The target is an IS116/IS110/IS902 family transposase from Bacillota, possibly just one domain of it. Its site is a largely helical surface, with a hydrophobic core and polar and charged residues around it. The binder is a 92-residue minibinder. All structures and outcomes here come from computational prediction, not from measurement.

Target sequence: MSKRGSRVLRYDALINAAHYVVKNNQTFKMYYDKKVADGRQYYNALSHCAGKLVRILYKMLTENIAFQLS

Starting design: SEEEAKELFRLMINALVIILYTLFRSSPDPDEPSSSSQKDKPIKKLKKFPRDSSNVTFKKIREFIEENFPPEERKELIKVLDSLKELLKEYL

Predicted starting complex, target first:
Amino acid sequence: MSKRGSRVLRYDALINAAHYVVKNNQTFKMYYDKKVADGRQYYNALSHCAGKLVRILYKMLTENIAFQLS
Amino acid sequence: SEEEAKELFRLMINALVIILYTLFRSSPDPDEPSSSSQKDKPIKKLKKFPRDSSNVTFKKIREFIEENFPPEERKELIKVLDSLKELLKEYL
């Protein structure tokens, strides 16, 4: 299995989305700020936010969006 | 609360559009042979997004969702999101 799609998803797509949610949601901003305060680089802190985001999006795609559109 | 749930839903939709825009930005234009002619859609506008700031990108994507997601396009949204679901599954 090629990991090219996964790398692009991590670097460009998920980091862009994580940056957006950190700017626009207080809970994500607090989570990001804690990671930075722990001494993590901002990229590493954003990756943690991206992981949290991926879990929520996966749940939405498997549960909520299918329900809304059926 | 209900307002928080609506805000979270909007936030997640915008995040999804940002992900889709980024992934589709690396895709070829509709003039490519693999490009489907099944959609004459605003996705071309996403490919021409200014990459300046995420605020500009967010505004364009939000506008795209609210103005360019009619009921019939929601079925296509499911197909595109299904492809994204497979990518997220590999990430997990």

At the start, the binder's first helix runs along target residues including Ala13, Tyr20, Leu53, Leu57 and Met60, while its fourth helix covers Val54 and Tyr58. Each step makes one swap in the binder and is compared with the reference, the best design up to that point.

## Step 1: K85Y

Once K85Y is made, the predicted interaction with the target is undermined. Binder Lys85, in the fourth helix, rests against target Leu61 and Thr62. With tyrosine there, no reliable pose emerges. A rigid ring may fit this spot less easily than a flexible lysine.

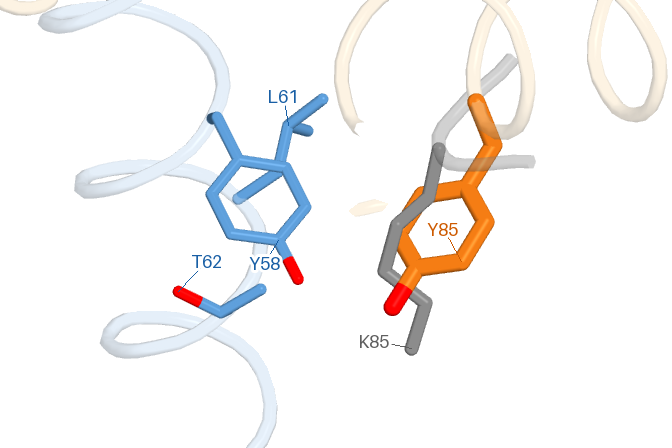
K85Y beside target Tyr58, Leu61 and Thr62, with the old side chain gray, the new one orange and target residues blue. The close-ups each come from a single predicted structure, whose polar contacts are dashed; the description keeps to bonds found in a majority of the models.

## Step 2: N14K

On this prediction, N14K would make binding weaker. Binder Asn14, in the first helix, lies against target Tyr20 and hydrogen-bonds to it. The variant cannot be placed with confidence. Lysine is longer, positively charged and unable to accept a hydrogen bond, so it may be a poor partner for the tyrosine hydroxyl.

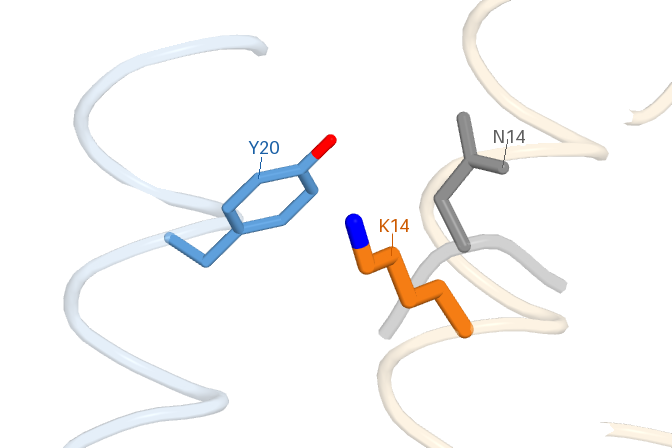
N14K near target Tyr20.

## Step 3: L84P

One would expect the L84P variant to bind more weakly than the reference. Binder Leu84 has no consistent contact with the target, yet the swap leaves the pose uncertain. Proline probably disrupts the fourth helix, which presents several interface residues.

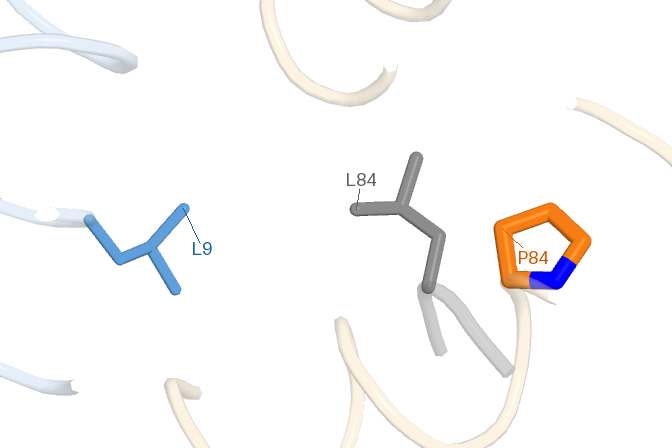
L84P, shown with target Leu9.

## Step 4: L88M

The predicted effect of L88M on binding is strongly favorable, and the variant becomes the reference. Met88, in the binder's fourth helix, meets the same target residues as leucine did: Val54, Leu57 and Tyr58. The pose shifts, however, bringing binder Ile13 against target Met60, binder Thr57 against target Leu61, and binder Phe58 against target Tyr58. Methionine is still hydrophobic but is unbranched and more flexible, which may let the whole binder settle more closely.

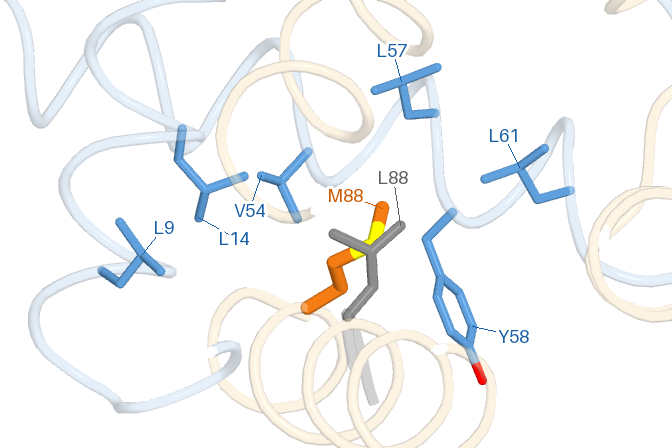
L88M with target residues including Val54, Leu57, Tyr58 and Leu61.

## Step 5: V56P

The V56P variant's predicted binding falls far short of the reference. Val56 sits in a binder loop and only grazes target Met60 and Leu61. The proline variant has no dependable pose. Such light contacts hardly explain the loss, and a restricted loop backbone is a more plausible cause.

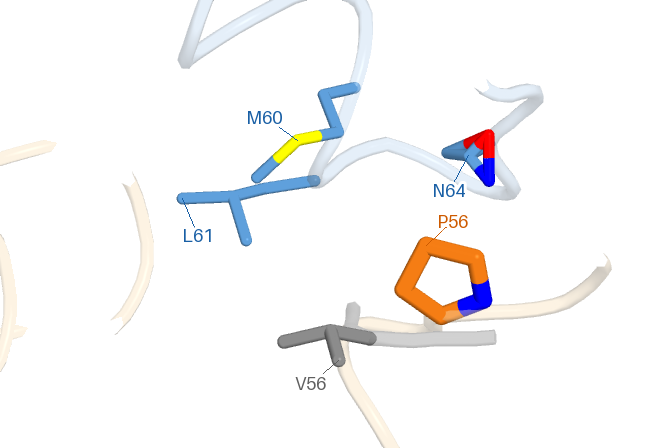
V56P laid onto the earlier design's pose, near target Met60, Leu61 and Asn64.

## Step 6: F24M

With F24M in place, the modelled interaction is greatly weakened. Binder Phe24, in the first helix, takes part in a backbone hydrogen bond with target Arg4, and the variant yields no trustworthy pose. That bond does not require a ring, so the phenylalanine may matter indirectly, by supporting the binder's fold.

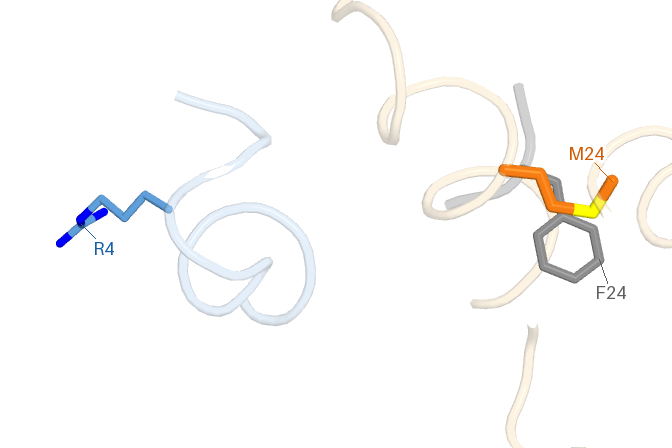
F24M near target Arg4.

## Step 7: L23A

L23A is predicted to make binding much weaker. Leu23, in the binder's first helix, covers target Leu9, Arg10 and Ala13, whereas alanine reaches only Leu9. Binder Ile13, Thr57 and Ser83 also lose their packing with target Met60, Leu61 and Arg10, respectively. A new salt bridge from binder Glu90 to target Arg10 and a contact between binder Thr22 and target Asp12 do not compensate. This end of the site seems to need leucine's hydrophobic bulk.

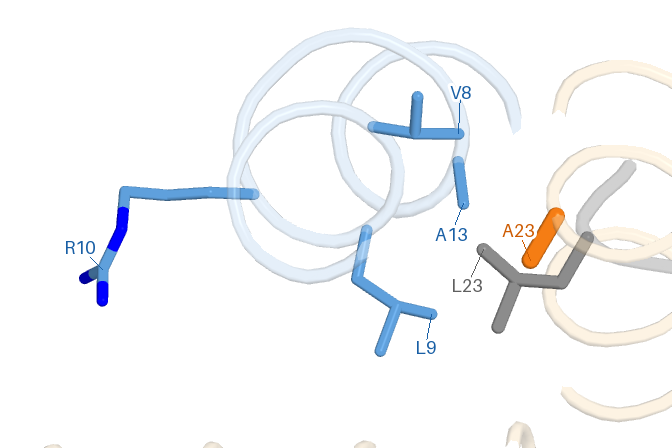
L23A beside target Val8, Leu9, Arg10 and Ala13.

## Step 8: F24L

One would expect F24L to bind less tightly than the reference, though the drop is smaller than with methionine. The backbone hydrogen bond to target Arg4 disappears, and binder Leu24 keeps no stable target contact. Binder Leu23 also leaves target Leu9, and binder Ile13 leaves target Met60. Neither aliphatic replacement matches phenylalanine, which suggests that the ring helps position the first helix.

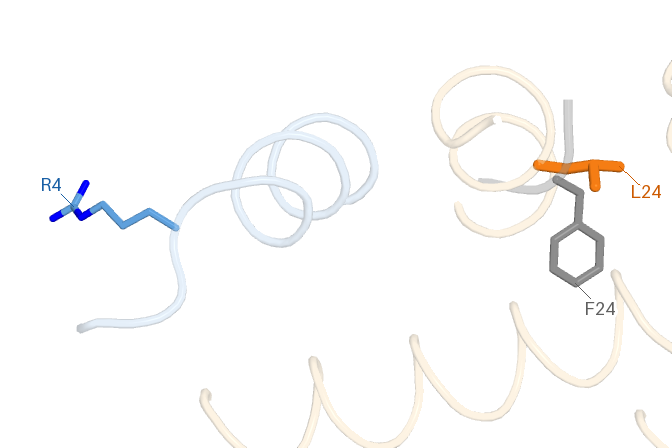
F24L near target Arg4.

## Step 9: Y91M

The computed effect of Y91M on binding is severely detrimental. Tyr91, late in the binder's fourth helix, nestles against target Leu14, Gly51 and Val54 and shares a backbone hydrogen bond with target Arg55. With methionine, the pose is no longer well defined. A broad ring probably fills the space beside the glycine better than a narrow chain can.

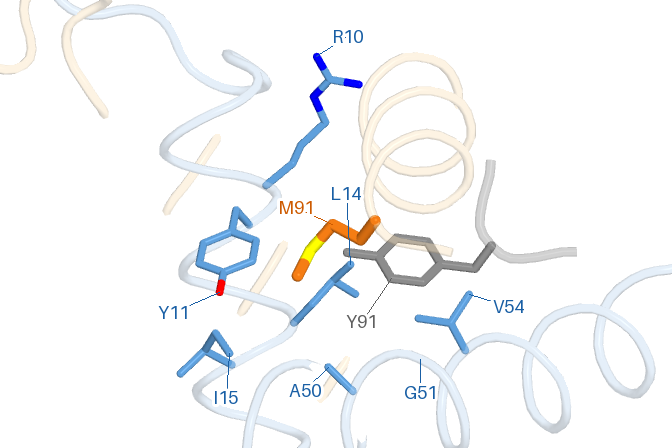
Y91M laid onto the earlier design's pose, among target residues including Leu14, Gly51 and Val54.

## Step 10: S83D

In predicted binding, the S83D variant underperforms the reference by a wide margin. Binder Ser83, in the fourth helix, touches target Arg10 and is linked to it by a backbone hydrogen bond. Aspartate might seem a natural partner for arginine, but no convincing pose results. The spot may be too tight for it, or aspartate may unsettle the helix.

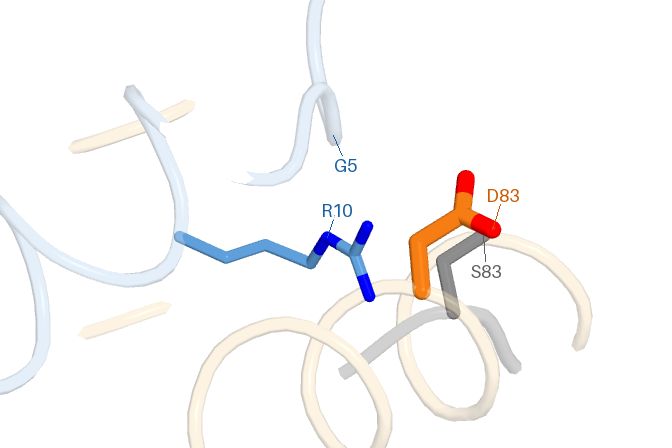
S83D laid onto the earlier design's pose, near target Gly5 and Arg10.

## Step 11: F9W

Once F9W is made, the predicted interaction stays about as it is in the reference, so the swap is not kept. Phe9, in the binder's first helix, leans on target Met60. Tryptophan retains that contact and extends to target Ala66 and Phe67, while binder Ile13 loses Met60. There appears to be room for a larger ring, but no net benefit.

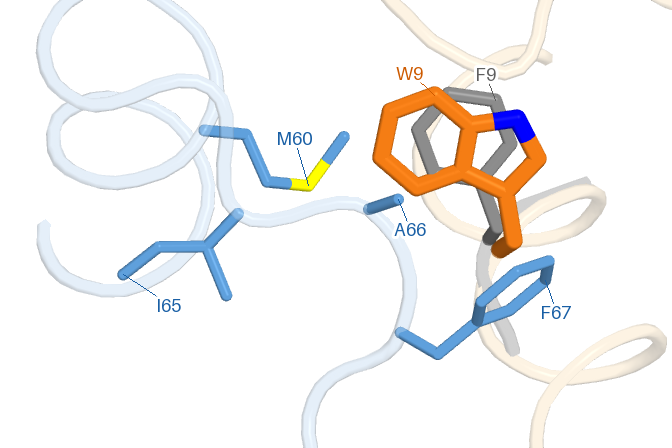
F9W beside target Met60, Ile65, Ala66 and Phe67.

## Step 12: N14D

On this prediction, N14D would make binding stronger, and the reference now carries both L88M and N14D. Binder Asp14 keeps asparagine's packing and hydrogen bond with target Tyr20. A carboxylate of similar size may accept that bond more strongly, consistent with the loss seen for lysine.

Contacts also change elsewhere. Binder Lys6 reaches target Leu69, binder Val56 settles on target Leu61, and binder Ser54 forms a backbone-to-backbone hydrogen bond with target Phe67. Binder Leu8, Met12 and Ile13 lose target Leu69, Phe28 and Met60, respectively. The gain may therefore not be purely local.

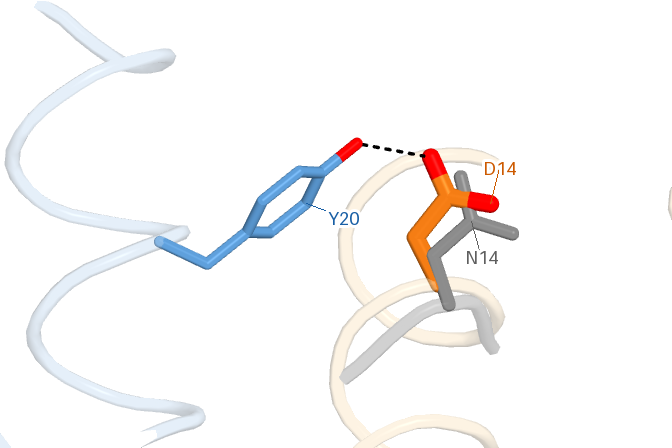
N14D beside target Tyr20.

## Step 13: L16A

One would expect the L16A variant to bind far more weakly than the reference. Leu16, in the binder's first helix, presses against target Leu61, while alanine only brushes target Leu57 and Leu61. Binder Lys6 and Val56 also lose target Leu69 and Leu61, respectively. Removing a large nonpolar side chain probably leaves this hydrophobic patch poorly filled.

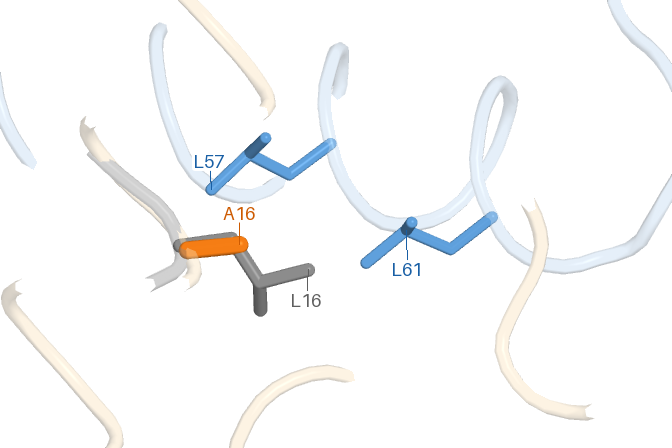
L16A beside target Leu57 and Leu61.

## Step 14: L16N

The modelled effect of L16N on binding is sharply negative. Binder Asn16 still touches target Leu61, but sets a polar amide against a nonpolar surface. Binder Leu11 and Val56 lose target Val21 and Leu61, respectively, and binder Asn55 loses its hydrogen bond to target Asn64. New contacts from binder Ser83 to target Arg10 and binder Leu92 to target Arg55 do not offset this. Taken with alanine, the result suggests that the position needs both size and hydrophobicity.

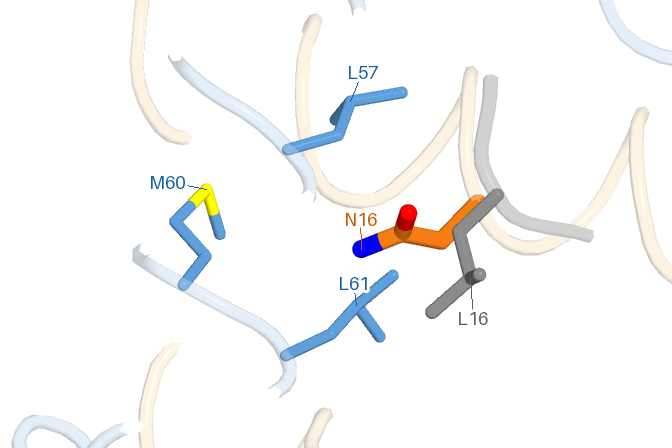
L16N beside target Leu57, Met60 and Leu61.

## Step 15: S26H

The S26H variant's predicted binding parallels the reference, which stays unchanged. Ser26, in the binder's first helix, touches target Leu9, whereas histidine makes no lasting contact. Binder Leu8 replaces Lys6 against target Leu69, binder Asn55 gains packing with target Asn64, and the bond from binder Ser54 to target Phe67 is lost. The serine's peripheral contact seems dispensable.

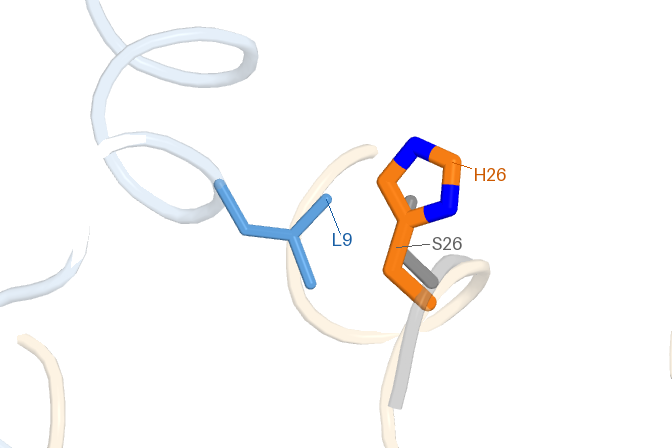
S26H near target Leu9.

## Step 16: L87I

With L87I, the computed interaction is roughly preserved, and the swap is not carried forward. Leu87, in the binder's fourth helix, lies against target Arg10 and Leu14. Isoleucine only skims Leu14, and binder Lys6 loses target Leu69. Close packing here appears to contribute little.

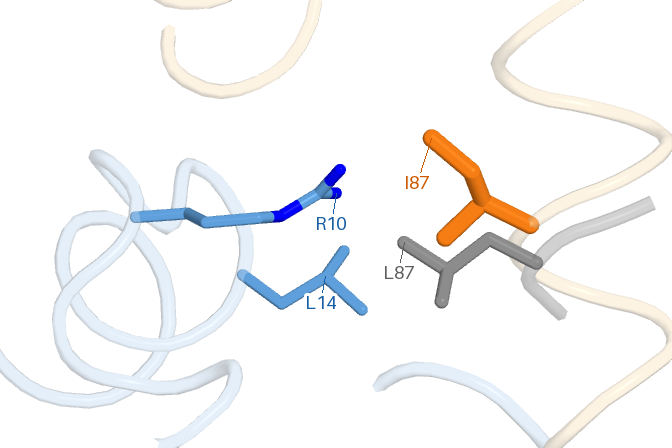
L87I beside target Arg10 and Leu14.

## What the predictions favor

The best design carries L88M and N14D. Its modelled interface is confident, and it is predicted to bind far better than the starting design.

Final design: SEEEAKELFRLMIDALVIILYTLFRSSPDPDEPSSSSQKDKPIKKLKKFPRDSSNVTFKKIREFIEENFPPEERKELIKVLDSLKELMKEYL

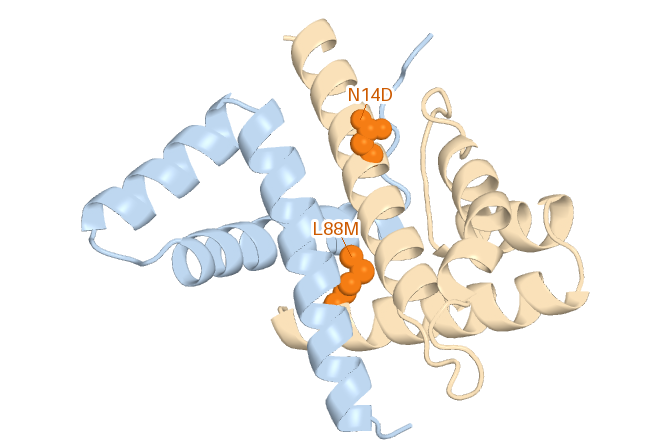
The final complex, with the target pale blue, the binder pale orange and the side chains that differ from the start as orange spheres.

The predictions favor a well-filled hydrophobic interface built on the binder's first and fourth helices. They prefer flexible Met88 against target Val54, Leu57, Tyr58 and Leu61, bulky nonpolar Leu16 against target Leu61, Leu23 against target Arg10 and Ala13, and aromatic Tyr91 against target Leu14, Gly51 and Val54. Opposite target Tyr20, a short hydrogen-bond acceptor suits binder position 14, with aspartate the best tried. Binder Phe24 is worth keeping, probably for structural support. Binder Leu11, Met12, Ile18, Ile19 and Phe58 also make broad contacts, but are untested.

Binder positions 9, 26 and 87 each tolerate the one swap tried, without gain. The predictions disfavor shrinking Leu16 or Leu23, making position 16 polar, and replacing the rings at 24 or 91 with aliphatic chains. They also argue against proline at 56 or 84, lysine at 14, tyrosine at 85, and aspartate at 83, despite the nearby target arginine.